Interviewer: The target is the chaperone protein IpgC from Alphaproteobacteria, with this sequence: MSILDFEWTAVSKAGGAIEQLLPVLDNMFESLKEQGVLDDSTHSALRSGILPKFALSISDAELERRLREGYDFLCVGDVGKAAVSFERLCRLDPLEGRYLYALSTTFQIRGQFEVAAKLYVMSIALGVGGADPHVRLGECLMASNEFSEAKDVLDHAIELAGSDPAQSVAERRARKLRTIVSGKVLAS

The starting nanobody, numbered sequentially along its chain, is: QVQLQESGGGLVQAGGSLRLSCTTSGFVYDDFIVSWFRQAPGEEREFVGAIDVAYGDTDYADSVKGRFTISRDNAKNTFYLQMNSLKTEDTAVYYCAAGVRGSSNRAEDYFYWGQGTQVTVSS

This is the structural model for those sequences.
């Protein structure tokens, strides 16, 4: 059974329209809540659209500072503190895909590829663009032996990168992975 | 406290070669990208090339493709920029930088920077 039931298909077809994706996001939040990754308050905020960052009057500058602090922990190898930082950001704004993206990297580093893949799909659905989130999703799918779905995601990553020089490293990684995946699909 | 330190800069004649080193400390995981940038006087920092630390994938600016190569020594947490067939246009302060994997070729996407090392290519 695929680690991403129909979620990637739904996200890739919606073209970024959040209202069409809310049921998919809700199901993914419920699944991650059951696994202890996200809490009830985060899920409730997603459903209501009432964001705790506004209730607590937290500025955008302070949110960016906390995001950087989480990445600082990640850089020095404290994946646990990084994850805590990113989880807290998700609670403050569950509609900000960058926080879900950051949280997902901590699960990917720890080898929890199913959780990471779901969080990457959610981050893409919430507007994290470009090739890199698709490359990371593809990596998680490959690590989970989901080669057909990885192929589709990596094809999408390559298309998004196009000839954009700002995405040249991500494009190169996507093409390398895509070649590996093609070999896996054909050999099965 | 992540730190990067460049070394190996100097004066070299056109057509010559030079190898720069970027020694990293404080990095524990390899889910990062290391890039080289350069800055000539009066100009903005220019992307030179990058290496994905985890997987070793590299890419280069068109102006240096085929002449410059990035590599690493995993045992020493050191990254190298091998510069061959140097031109006077390569004269600049060279910086190594580190950021989250997937960072672009724009300098503002990088968290950590070395202090820079001068490369001067004479005709």
């Amino acid at each position: 059974m695929s680690i991403l039931d129909f979620e990637w298909t739904a996200v890739s077809k919606a073209g970024g329209a959040i209202e069409q994706l809310l049921p998919v996001l809700d199901n993914m939040f419920e699944s991650l809540k059951e696994q202890g990754v996200l809490d009830d308050s985060t899920h409730s905020a997603l459903r209501s659209g009432i964001l705790p960052k506004f209730a607590l009057s937290i500025s955008d500058a302070e949110l960016e500072r906390r995001l950087r602090e989480g990445y600082d922990f990640l850089c020095v190898g404290d994946v646990g503190k990084a994850a805590v930082s990113f989880e807290r950001l998700c609670r403050l704004d569950p509609l900000e895909g960058r926080y879900l993206y950051a949280l997902s990297t901590t699960f990917q580093i720890r080898g929890q590829f199913e959780v990471a893949a779901k969080l990457y799909v959610m981050s893409i659905a919430l507007g994290v663009g470009g090739a890199d989130p698709h490359v990371r999703l593809g990596e998680c799918l490959m690590a989970s032996n989901e080669f057909s779905e990885a192929k589709d995601v990596l094809d999408h990553a390559i298309e998004l990168a196009g000839s954009d020089p700002a995405q040249s490293v991500a494009e190169r990684r996507a093409r390398k992975l895509r070649t590996i995946v093609s070999g896996k699909v054909l050999a099965s | 406290q992540v730190q990067l330190q460049e070394s190996g800069g100097g004066l070299v004649q056109a057509g010559g070669s030079l190898r720069l080193s970027c020694t990293t400390s404080g990095f524990v995981y390899d889910d990062f990208i290391v890039s080289w940038f350069r800055q000539a006087p009066g100009e903005e920092r220019e992307f030179v090339g990058a290496i994905d630390v985890a997987y070793g994938d590299t890419d280069y600016a068109d102006s240096v493709k085929g002449r410059f190569t990035i590599s690493r020594d995993n045992a020493k947490n050191t990254f190298y920029l091998q510069m061959n067939s140097l031109k006077t246009e390569d004269t600049a302060v060279y910086y190594c930088a580190a950021g989250v994997r997937g960072s672009s070729n724009r300098a503002e996407d990088y968290f950590y920077w070395g202090q820079g090392t001068q490369v001067t290519v004479s005709s």

Designer: All structures and binding effects here are computed predictions, not measurements.

Interviewer: What does D31T, in the binder's CDR1, do in the first round?

Designer: It ranks worse. D31 forms a salt bridge with the target's R136, and threonine has no charge to sustain it. That may explain the loss, but the variant's placement is too uncertain to tell.

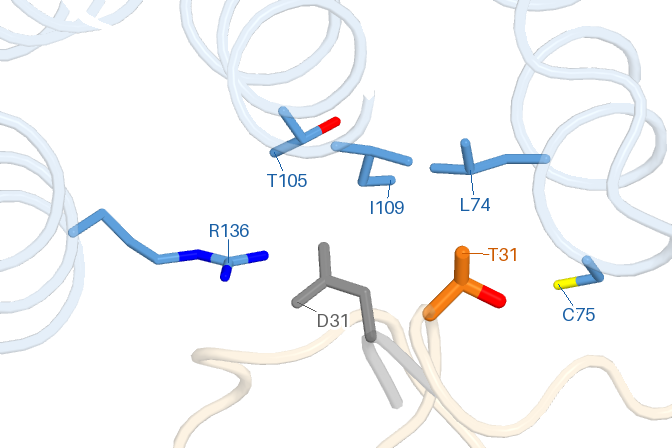
D31T near target R136 and I109, with the old side chain gray, the new one orange and target residues blue. Each close-up shows one of several predicted models, with close polar atoms joined by dashes; the text goes by what most predictions agree on, which may be fewer bonds.

Interviewer: What about R101F in CDR3?

Designer: Computed binding goes up, and this becomes the working design. The arginine pairs with target E139 but sits near the positive R136 and R173. Phenylalanine rests against target L74, T105, I109 and R136, with a backbone hydrogen bond to target Y101. The binder's D31 and D52 also gain salt bridges to R173. Both nonpolar packing and relief from repulsion probably contribute.

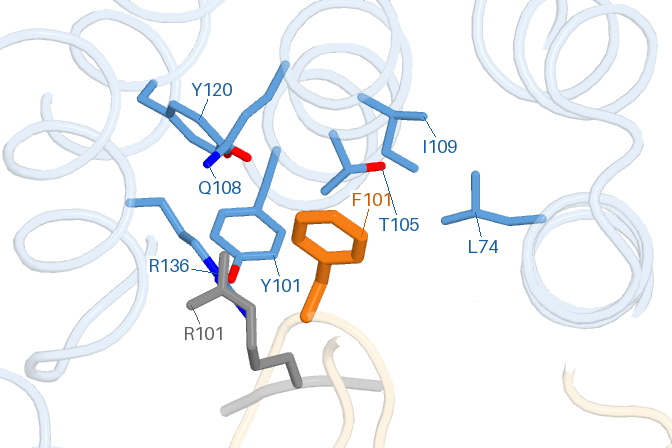
R101F among target L74, Y101, T105, I109 and R136.

Interviewer: And S104V, in the same loop?

Designer: The calculation disfavors it. Serine only grazes target A166, while valine contacts A166 and V169 and adds a backbone hydrogen bond. Other contacts shift, with the binder's V2 and V100 both leaving target C75, so the local gain may come at a cost elsewhere.

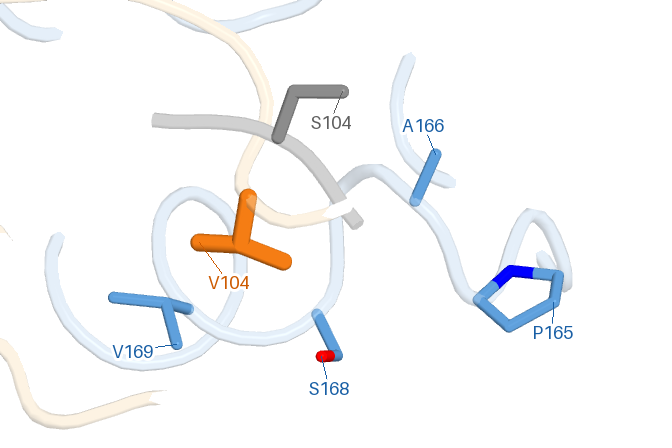
S104V beside target A166 and V169.

Interviewer: How does V100R in CDR3 fare?

Designer: It is a poorer predicted binder. Valine lies against target C75. Arginine reaches target Y71 and L74 but brings its charge near R136, and the binder's F101 loses its contacts with target L74 and Y101. Repulsion and a disturbed neighbor are plausible causes.

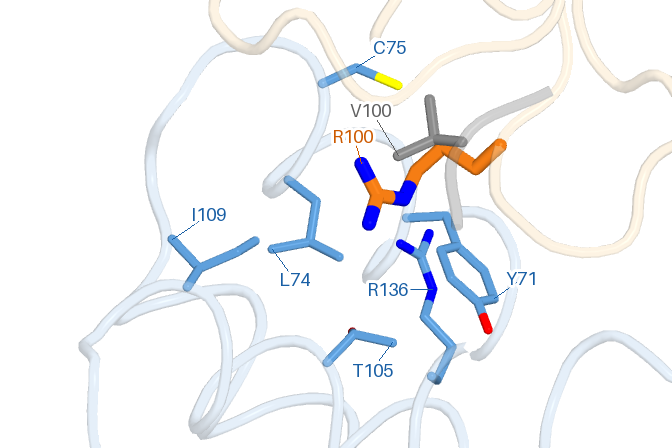
V100R with target Y71, L74, C75 and R136.

Interviewer: Back in CDR1, what happens with D31Q?

Designer: Computed binding goes down. D31 now bridges to both R136 and R173 on the target, whereas neutral glutamine hardly reaches R136. Together with the threonine result, this suggests that the position needs a negative charge and that polarity alone falls short.

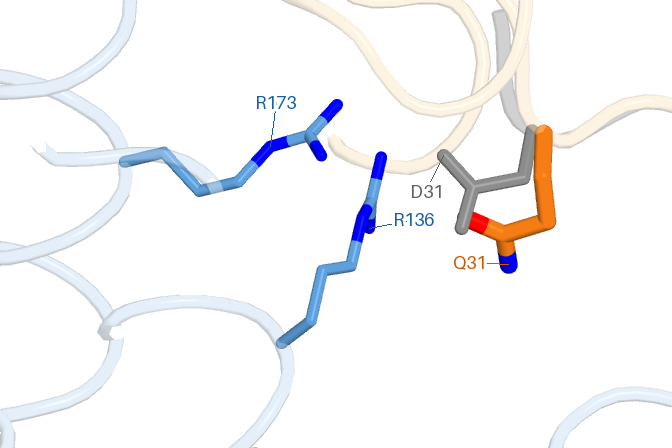
D31Q with target R136 and R173.

Interviewer: What does D59G do in CDR2?

Designer: It ranks far worse. Aspartate hydrogen-bonds to target S168 and forms a salt bridge with R172, and glycine can do neither. The binder's N105 also loses its hydrogen bonds to target P165, A166 and S168, so D59 may help hold CDR3 against this stretch too.

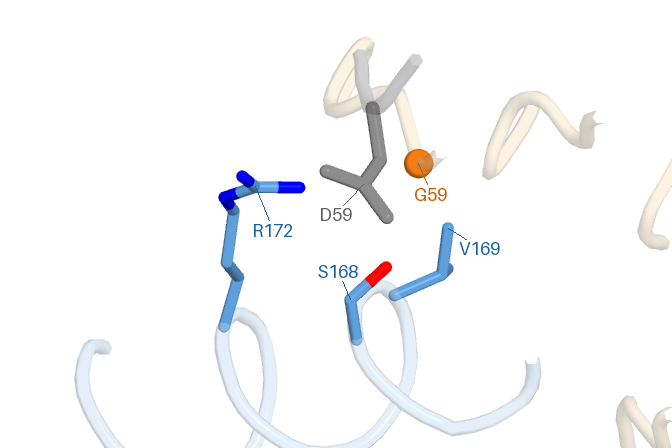
D59G near target S168, V169 and R172.

Interviewer: And S103H in CDR3?

Designer: The ranking hardly moves, so serine stays. Histidine keeps the backbone hydrogen bond to target D132 and the contact with V169, adding hydrogen bonds to D132 and R173 and wider packing. The contacts don't explain why these additions bring no predicted gain.

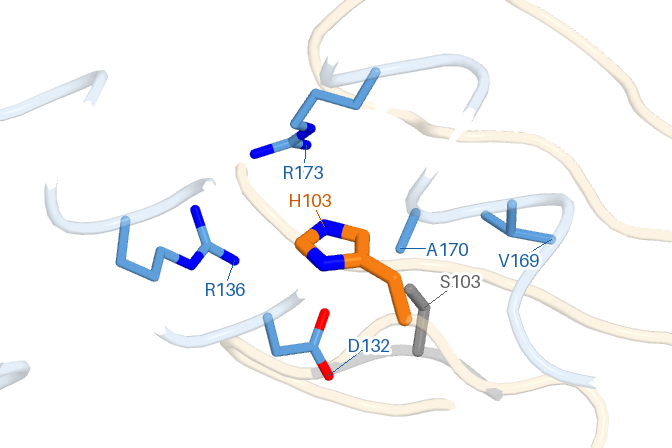
S103H among target D132, V169, A170 and R173.

Interviewer: What comes of Y29R in CDR1?

Designer: It is predicted to diminish binding sharply. Both side chains touch target I109, so that contact doesn't account for the drop. An aromatic ring may suit this nonpolar spot better than a charged group does. Farther away, the binder's N105 loses its hydrogen bond to target S168.

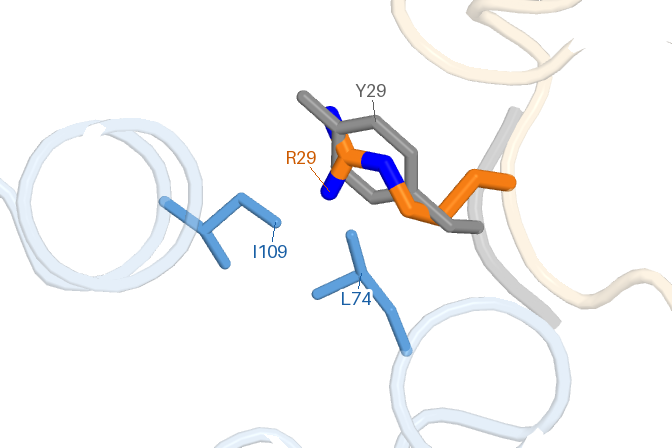
Y29R beside target L74 and I109.

Interviewer: How about D52Y in CDR2?

Designer: It is strongly disfavored. Tyrosine hydrogen-bonds to target R136 and leans on V169 and R173, but gives up aspartate's salt bridge to R173. The binder's Y55 and D59 also lose packing against target K176 and R172, respectively. A compact acid seems to fit this basic patch better than a bulky ring.

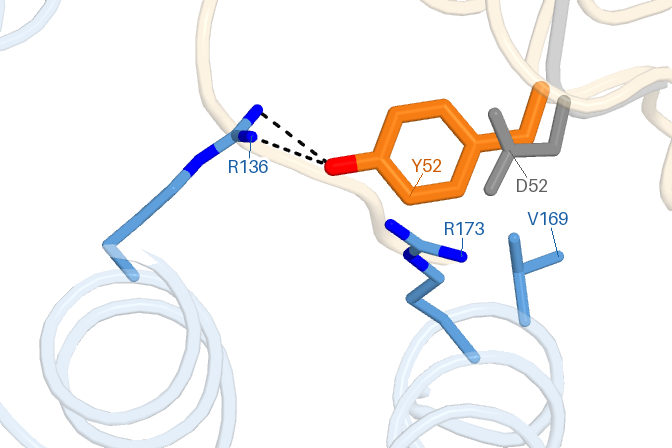
D52Y with target R136, V169 and R173.

Interviewer: What does the CDR1 mutation V28A do?

Designer: Computed binding is about the same, and valine is retained. Alanine loses contact with target G77 but still touches V76 and keeps the hydrogen bond to C75. That bond joins the two backbones, which may be why a smaller side chain is tolerated.

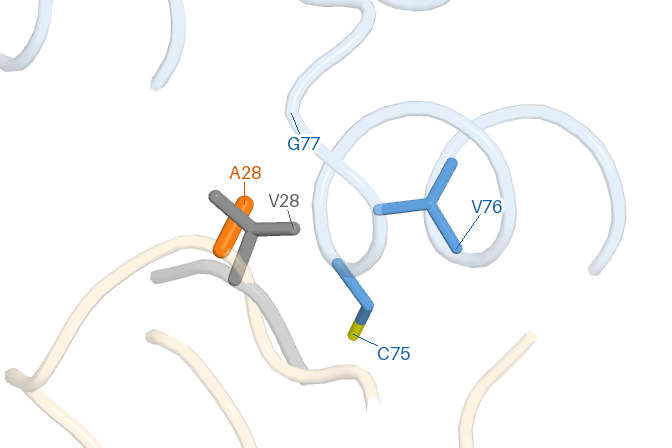
V28A alongside target C75, V76 and G77.

Interviewer: And A54D in CDR2?

Designer: It is a better predicted binder, so A54D joins R101F in the working design. Both alanine and aspartate only brush target R173, and no salt bridge appears there. Longer-range attraction to the basic patch could help, as could shifts such as the binder's Y55 gaining a hydrogen bond to target E139. The direct contacts leave the cause open.

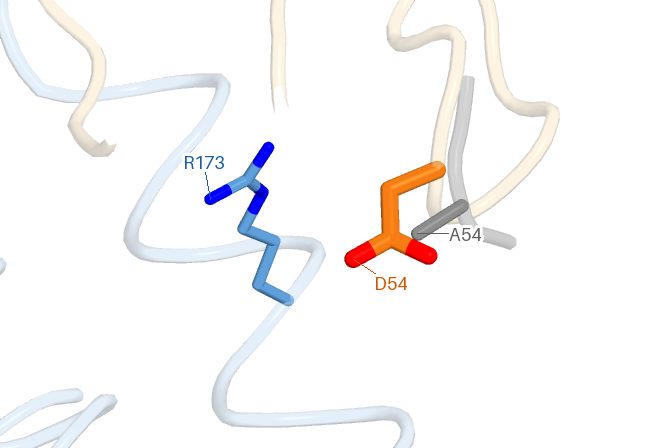
A54D near target R173.

Interviewer: Next door, how does Y55D fare?

Designer: It ranks far worse. Tyrosine lies across target R173, K176 and L177, hydrogen-bonding to E139 and, through its backbone, to K176. A short aspartate probably cannot cover that surface, but the variant has no reliably modelled position to confirm this.

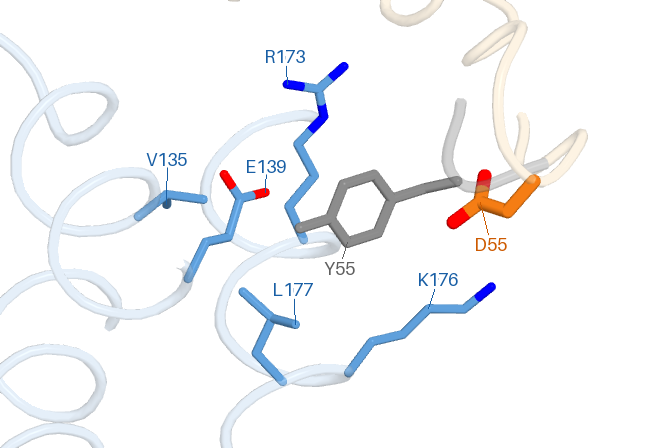
Y55D laid onto the earlier design's pose, with target E139, R173, K176 and L177.

Interviewer: What happens with Y112G in CDR3?

Designer: Computed binding falls steeply. Tyrosine hydrogen-bonds to target D72 and rests on C75, and glycine removes the whole side chain. The resulting complex is too uncertain to describe, but the ring and its hydroxyl likely help secure this side of the site.

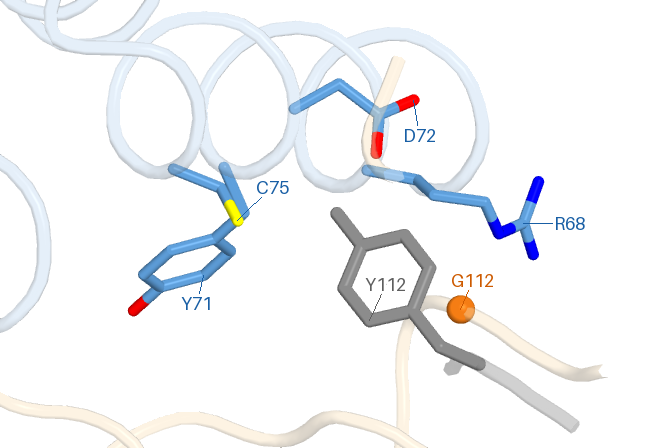
Y112G with target R68, Y71, D72 and C75.

Interviewer: And N105L, also in CDR3?

Designer: It is predicted to boost binding and enters the working design. Asparagine's hydrogen bonds to target P165 and S168 go, but leucine keeps the backbone bond and packing with A166 and reaches V169. The binder's F101 also gains contacts with target C75 and R136. Covering nonpolar surface here seems to outweigh the lost polar bonds.

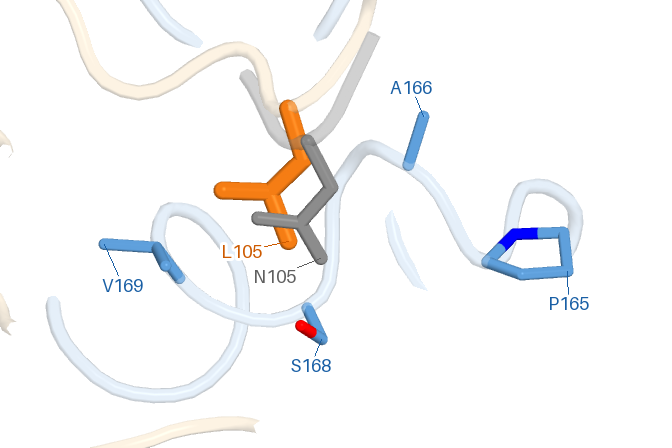
N105L beside target P165, A166, S168 and V169.

Interviewer: What about V28L in CDR1?

Designer: It ranks about level, so valine stays. Like alanine, leucine keeps the backbone bond to target C75 and the contact with V76 while losing G77. Side-chain size appears to matter little across these three residues.

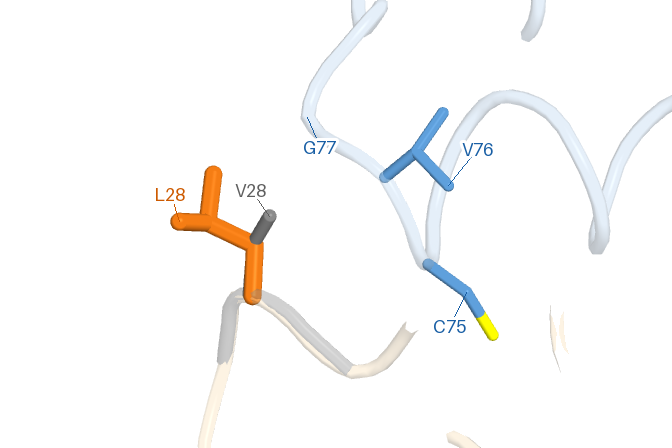
V28L alongside target C75, V76 and G77.

Interviewer: How does Y55D fare now that the working design carries N105L?

Designer: This time computed binding is essentially unchanged, and tyrosine is kept. In this background Y55 touches only target R173 and K176, without its earlier hydrogen bonds or L177 contact, and aspartate substitutes a salt bridge to K176. There may be less to lose, or the binder's L105 may steady the complex enough to tolerate the swap. A mutation's effect can depend on the design that receives it.

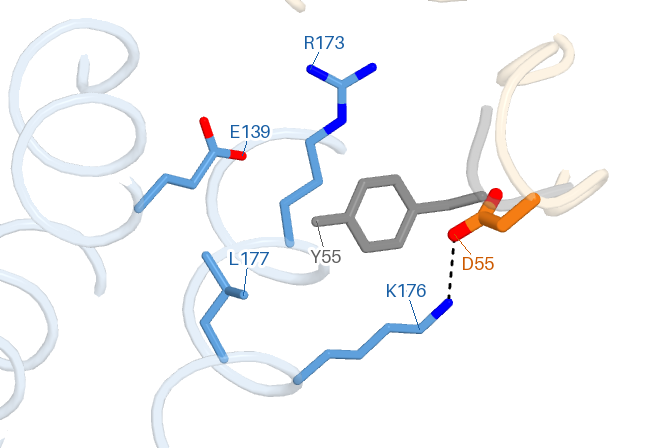
Y55D with target E139, R173, K176 and L177.

Interviewer: Which design comes out best overall?

Designer: R101F+A54D+N105L, which ranks far better than the start and has a confidently predicted interface. Its sequence is: QVQLQESGGGLVQAGGSLRLSCTTSGFVYDDFIVSWFRQAPGEEREFVGAIDVDYGDTDYADSVKGRFTISRDNAKNTFYLQMNSLKTEDTAVYYCAAGVFGSSLRAEDYFYWGQGTQVTVSS

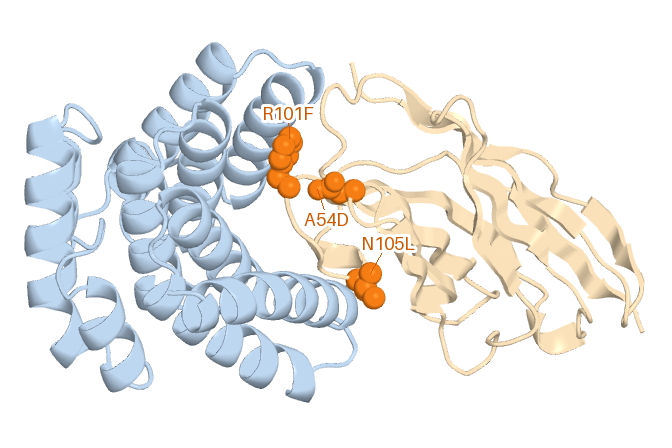
The whole final complex, with the target pale blue, the binder pale orange and the side chains of R101F+A54D+N105L as orange spheres.

Interviewer: So what does this target want from a binder?

Designer: The predictions favor acids facing the target's R136, R172, R173 and K176. The binder's D31, D52 and D59 form salt bridges there, and every replacement tried ranks worse. Its D57 also pairs with that patch, though it is untested, and an aspartate is favored nearby at 54.

They also favor aromatic and nonpolar side chains over the target's hydrophobic surface: binder F101 against target Y71, L74, C75 and I109, binder Y29 against I109, and binder Y112 against C75 with a hydrogen bond to D72. Target A166 and V169 suit a leucine at binder position 105, although a valine reaching them from 104 is disfavored. Binder positions 28 and 103 tolerate the changes tried, while 55 accepts aspartate only once L105 is present.

The calculations argue against arginine at binder positions 29, 100 and 101, against reducing D59 or Y112 to glycine, and against trading the salt bridge at 52 for bulk. Extra contacts alone do not make a better predicted binder.